# Minibinder mutations against a Fur family regulator

Target, a Fur family transcriptional regulator from unclassified Flavobacteriales (possibly one domain of it): MLLLFVKILKLYKFATMLRLEIENIIKSHGLSVTKSRKKVLKYFLKLNKPLDLKTIRSLVNPIDRVTLFRILSCFEKKGIIHSIRLENGQHLYAICKETCRDGQHSHQHIHFTCESCDDVSCLSIDNFPNLSLTNYKFNNININVSGVCQACIF

Starting 69-residue minibinder: NIKLQILMIQFLIKLFQLHQVDQQADQIDEEENEEKSEEAFKRSQEIYKQMLKLHDQMEALIAEMKKNQ

Structure prediction before any mutation:
Amino acid sequence: MLLLFVKILKLYKFATMLRLEIENIIKSHGLSVTKSRKKVLKYFLKLNKPLDLKTIRSLVNPIDRVTLFRILSCFEKKGIIHSIRLENGQHLYAICKETCRDGQHSHQHIHFTCESCDDVSCLSIDNFPNLSLTNYKFNNININVSGVCQACIF
Amino acid sequence: NIKLQILMIQFLIKLFQLHQVDQQADQIDEEENEEKSEEAFKRSQEIYKQMLKLHDQMEALIAEMKKNQ
Repeated sequence: MLLLFVKILKLYKFATMLRLEIENIIKSHGLSVTKSRKKVLKYFLKLNKPLDLKTIRSLVNPIDRVTLFRILSCFEKKGIIHSIRLENGQHLYAICKETCRDGQHSHQHIHFTCESCDDVSCLSIDNFPNLSLTNYKFNNININVSGVCQACIF
Repeated sequence: NIKLQILMIQFLIKLFQLHQVDQQADQIDEEENEEKSEEAFKRSQEIYKQMLKLHDQMEALIAEMKKNQ
């Protein structure tokens, strides 16, 4: 009895904290909190993996296509999510794991696609290569790597 | 324990109130009324804070009950 009640309380506390996090993320990025924005962001946080447009559309039905595109574009502009473009032409969206340093945001991303299981992941920025060209200012650098993940190699 | 039962009832009342705010917020968002949408956001934030406070009180009481067992 008491143990079941404690577990139920933990579940409701987690759900409360998640909903609070969703609303705070939207507000902290300078956006009003709307039903549609909450619903879209909820699934990015719940699934915690890159999502394609088809999957997002099915999860947030009945939000119409135009509204969904506007939400995704707005989230990308504000730095809530970012785009991942795979070599097979597939376009994915993922939550940004940003490190803010005195008013700067990281625009450097490494994405790994496992050719065996098709999982896509965002890798740590700690090993991001230093790339530059004389007379060019890079605003964004994205590195896409394909191979076999640790779980698919013994 | 009567204190824990009272806290449980208070928590369930807040959970019911939160559910009502969620239903109202969904209707308000459909009507695209920004003023009512902001009001619903503020109400939900206050209810969340009250629920977290009640949760902390219940955890503290449960810990005390375990100490006395």

Two binder helices lay along the target's N-terminal helical region. The site ran from hydrophobic target residues L2, F5, V6 and L9, past Y12, K13 and T16, to a largely charged stretch including R19, E23, K27 and K35. All structures and binding effects were computed, and none was tested experimentally.

## The hydrophobic end and polar contacts

The first variant changed E to F at position 30 and K to M at position 66. Predicted affinity increased, and it became the current lead. Neither original residue had a steady target contact, nor did F30, but M66 packed against target L2. That hydrophobic contact may have helped, although the mutations were not tested separately.

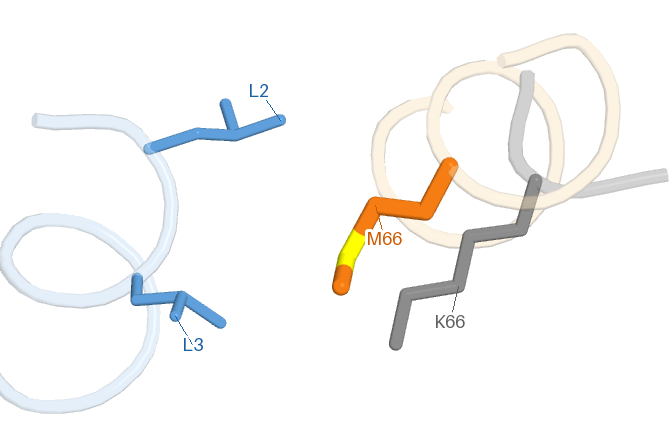
K to M at position 66 near target L2 and L3, with the old side chain gray, the new one orange and target residues blue. Dashes in these pictures mark polar contacts in a single prediction; some don't hold up in repeat predictions, and the text doesn't count them.

Changing F to M at position 11 and Q to E at position 45 decreased predicted affinity sharply. Binder F11 had packed against target Y12, and Q45 had hydrogen-bonded to target E23. The variant had no reliable binding arrangement, possibly because it lost an aromatic contact and put an acid beside E23.

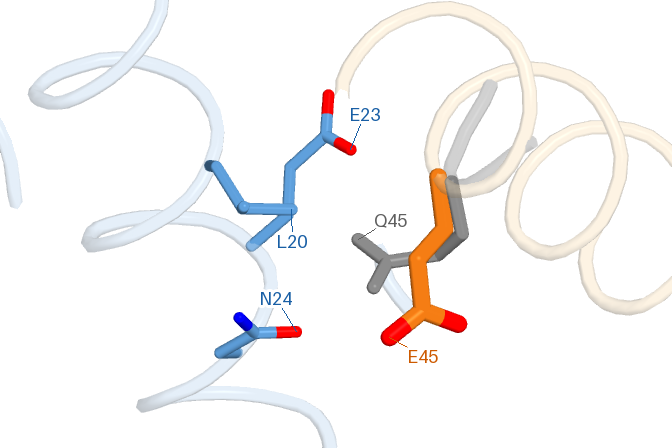
Q to E at position 45, with target L20, E23 and N24.

M to Q at position 8, with D to G at position 26, also caused a large decrease in predicted affinity. Binder M8 had covered target F5, while D26 formed a salt bridge with target K35. The complex could not be modeled confidently. Glutamine is more polar than methionine, and glycine both removes the charge and tends to weaken helices.

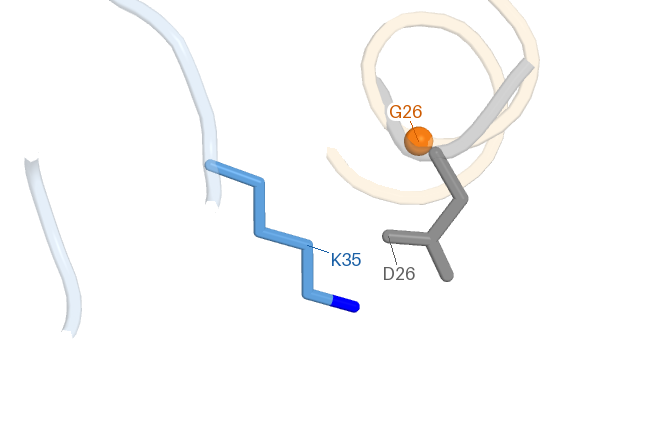
D to G at position 26 near target K35, with the variant laid onto the earlier pose.

H to L at position 55 increased predicted affinity greatly and was carried forward. Histidine had packed against target L9 and K13 and hydrogen-bonded to the L9 backbone. Leucine instead rested against target Y12 and K13, and binder I62 gained contact with L9. A nonpolar side chain apparently suited the tyrosine ring and lysine's hydrocarbon stem well enough to outweigh the lost bond.

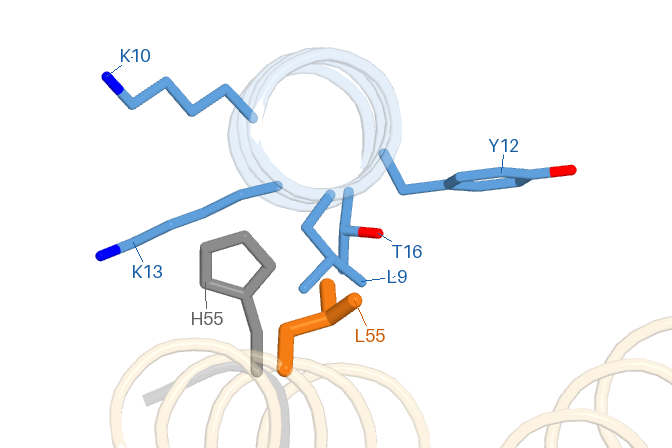
H to L at position 55, with target L9, K10, Y12, K13 and T16.

Predicted affinity was essentially unchanged by L to V at position 61, and the current lead was kept. Neither side chain steadily touched the target. Nearby, binder E59 gained contact with target L9, while I62 lost target V6.

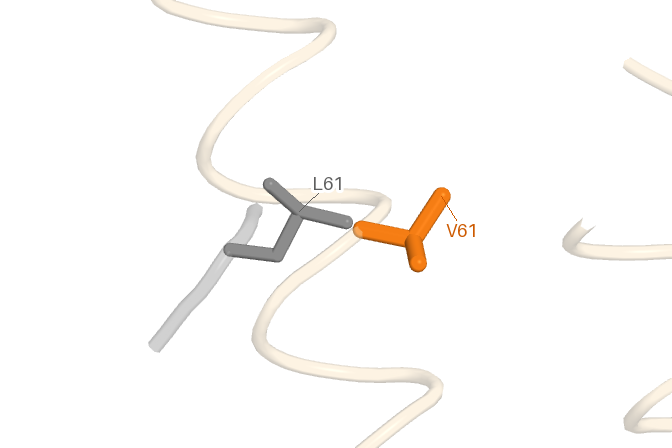
L to V at position 61, with no target residue close enough to draw.

## The second helix and its neighbors

F to H at position 41 and Q to I at position 69 together decreased predicted affinity substantially. Binder H41 preserved phenylalanine's packing against target E23, K27 and V33 and added a hydrogen bond to E23. Position 69 only grazed target L2 in either form. The contacts did not explain the loss, though burying a more polar ring could be costly.

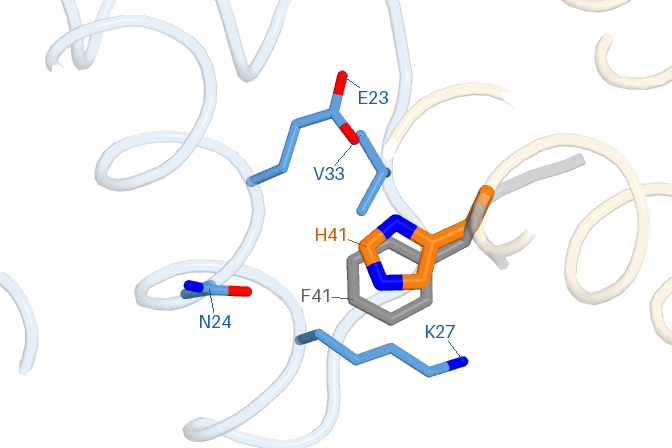
F to H at position 41, with target E23, N24, K27 and V33.

With S to M at position 44 and I to F at position 62, predicted affinity decreased steeply. Binder S44 had hydrogen-bonded to target E23, and I62 had nestled among target L2, F5, V6 and L9. No dependable complex emerged. Methionine could not replace the hydroxyl, and either larger side chain may have crowded the interface.

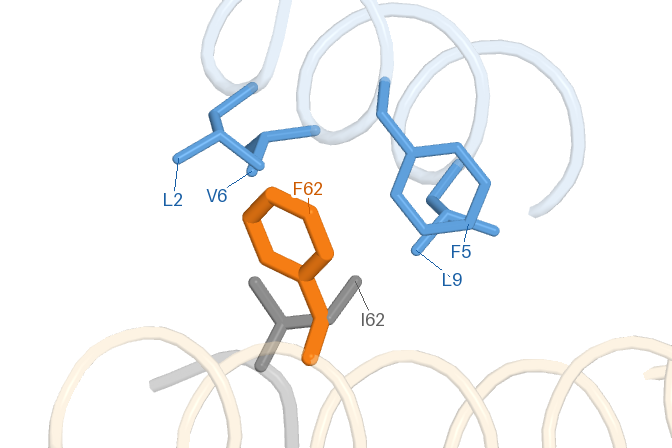
I to F at position 62, with target L2, F5, V6 and L9.

A large decrease in predicted affinity followed D to S at position 29 and F to L at position 41. Serine retained little of aspartate's contact with target T34. Leucine kept phenylalanine's partners, but binder Q45 exchanged its hydrogen bond to target E23 for packing against L20. Either weakened contact, or the missing ring, may have mattered.

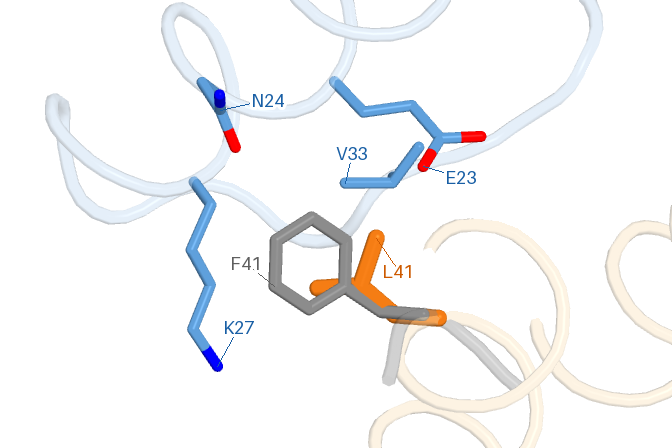
F to L at position 41, with target E23, N24, K27 and V33.

The variant with Q to S at position 45 and E to F at position 59 showed a much lower predicted affinity. Binder F59 packed against target L9, K10 and K13, which glutamate had only brushed. However, the shorter S45 lost the hydrogen bond to target E23, and binder F41, I62 and M65 lost target V33, L9 and L2, respectively. The local gain evidently did not compensate.

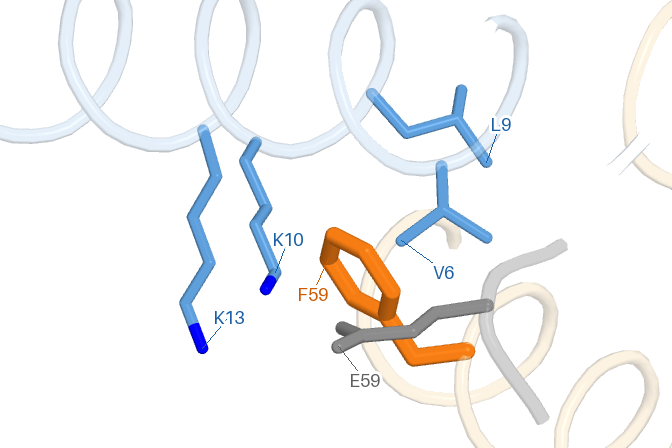
E to F at position 59, with target V6, L9, K10 and K13.

D to T at position 29 plus L to W at position 55 decreased predicted affinity severely. Binder D29 had contacted target T34, and L55 had fitted against target Y12 and K13. The variant's placement was uncertain. Tryptophan may have been too bulky, though threonine also removed a charge and favors helices poorly.

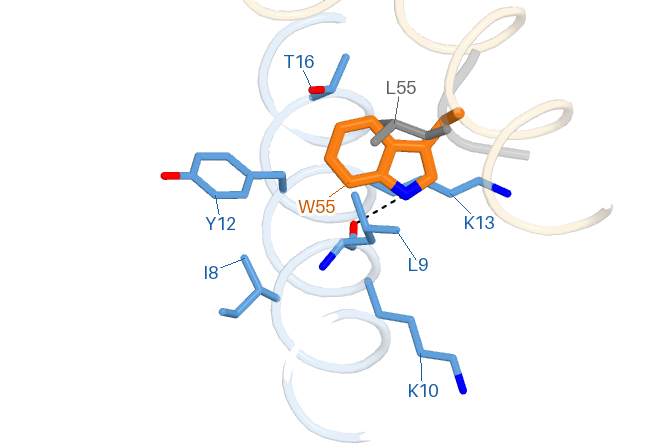
L to W at position 55, with target I8, L9, K10, Y12, K13 and T16.

Predicted affinity decreased greatly with Q to F at position 45 and M to A at position 58. No credible binding mode was obtained. Phenylalanine could not reproduce glutamine's hydrogen bond to target E23, and alanine was probably too short to replace methionine against target L9.

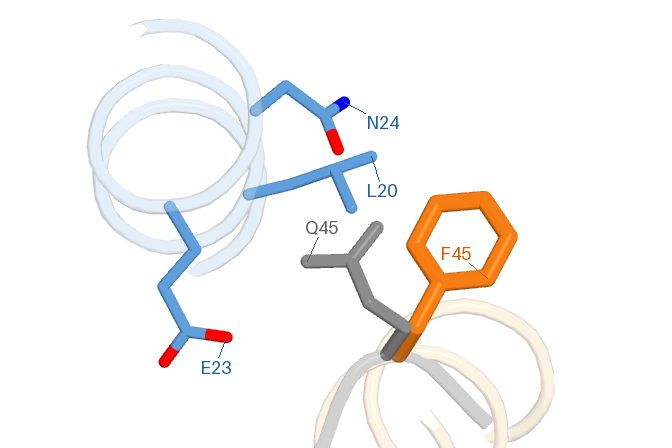
Q to F at position 45, with target L20, E23 and N24.

## Aromatic contacts and the center of the site

Combining F to Y at position 11 with F to H at position 41 decreased predicted affinity. Binder Y11 only skimmed target Y12 and T16, whereas F11 had packed against Y12. H41 again kept its neighbors and bonded to target E23. Neither histidine variant benefited overall, but both carried another mutation.

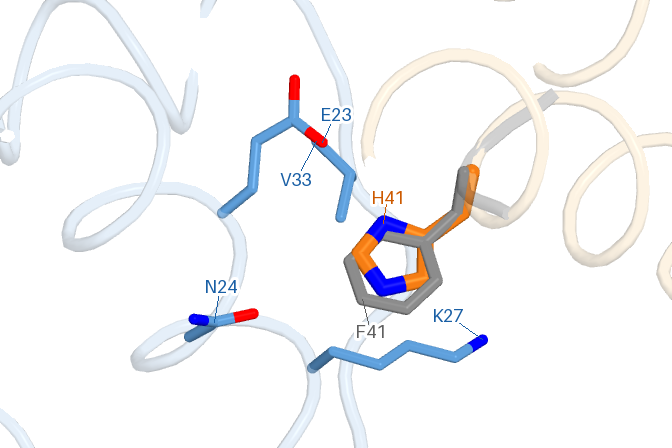
F to H at position 41, shown with target E23, N24, K27 and V33.

S to F at position 37 and Y to A at position 48 increased predicted affinity, and both entered the current lead. Binder F37 packed against target S32 and T34, where serine had barely reached the loop. A48 kept only target L20, giving up tyrosine's contacts with T16, R19 and E23, including a hydrogen bond to E23.

Meanwhile, binder L15 gained target Y12, L18 packed against target R19, and D22 formed a salt bridge with R19. Binder M51 lost target T16, and I62 lost target L2 and L9. Removing the large ring may have let the first helix settle closer.

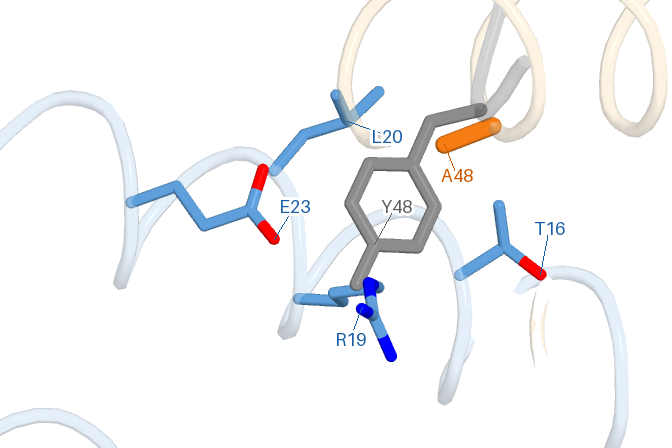
Y to A at position 48, with target T16, R19, L20 and E23.

F to M at position 37, paired with A to R at position 48, decreased predicted affinity markedly. Methionine made only slight contact with the loop. Binder R48 formed a salt bridge with target E23 but approached the positive target residues R19 and K38. The recently gained L15, L18 and D22 contacts disappeared, although binder I62 and M66 gained packing at the target's N-terminus. Bulk and repulsion at position 48 were plausible causes.

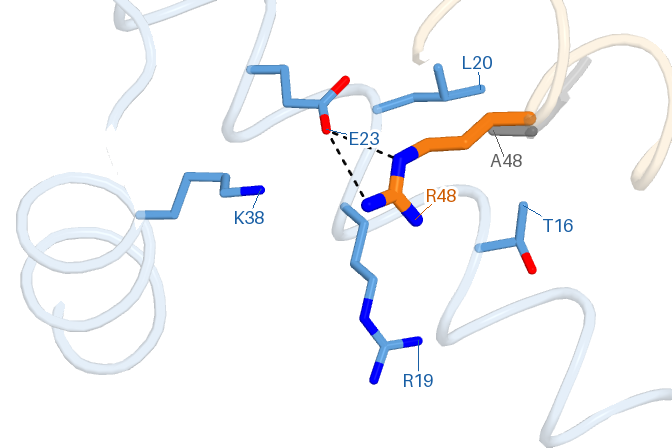
A to R at position 48, with target T16, R19, L20, E23 and K38.

F to A at position 37 with F to Y at position 41 left predicted affinity about level, so the current lead remained. Alanine lost the loop contacts, while tyrosine retained target E23, K27 and V33. Binder I62 and M66 gained target L2 and L3, respectively. F37 therefore seemed dispensable, unless these other changes compensated.

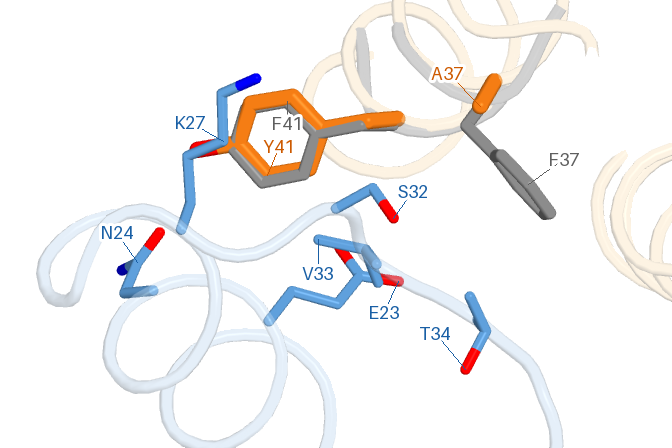
F to Y at position 41 and F to A at position 37, with target E23, N24, K27, S32, V33 and T34.

L to N at position 4 and F to S at position 11 produced a large decrease in predicted affinity. The polar replacements lost contact with target F5 and Y12, respectively. Binder L12 picked up F5 and new hydrogen bonds appeared, but L18 lost target R19, and A25 and D26 lost target K35. The first helix appeared to have shifted without its hydrophobic supports.

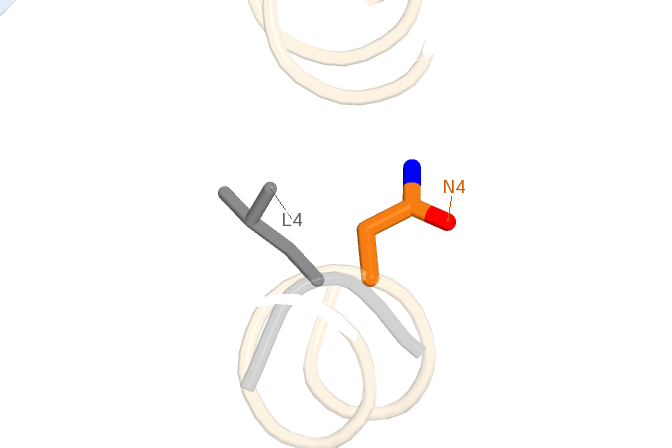
L to N at position 4, with the old binder laid onto the new pose and no target residue close enough to draw.

## What the target favors

The best design carried F30, F37, A48, L55 and M66. Its predicted affinity was far above that of the start, and its interface was modeled confidently, although F30 and M66 made no steady target contact.

Final sequence: NIKLQILMIQFLIKLFQLHQVDQQADQIDFEENEEKFEEAFKRSQEIAKQMLKLLDQMEALIAEMMKNQ

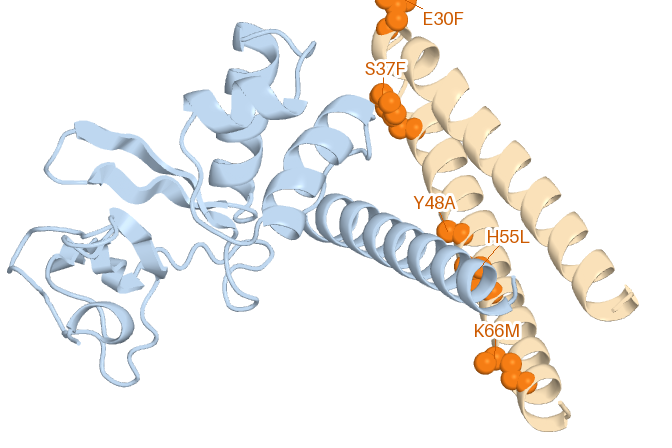
The final complex, with the target pale blue, the binder pale orange and side chains differing from the start as orange spheres.

The predictions favored hydrophobic binder residues at positions 4, 8, 11, 55, 58 and 62, covering target F5, V6, L9 and Y12. Leucine at 55 was the only gain traced to a single mutation, so the other preferences were less certain. At the polar end, they favored F or Y at 41, S44 and Q45 as hydrogen-bond donors to target E23, and acids at 22, 26 and 38 facing target R19, K35 and K27. A small residue at 48 accompanied better first-helix contact with R19.

The predictions argued against polar replacements at 4, 8 and 11, large rings at 55 and 62, arginine at 48, and giving up D29 or Q45. An added hydrogen bond or salt bridge did not by itself ensure higher predicted affinity.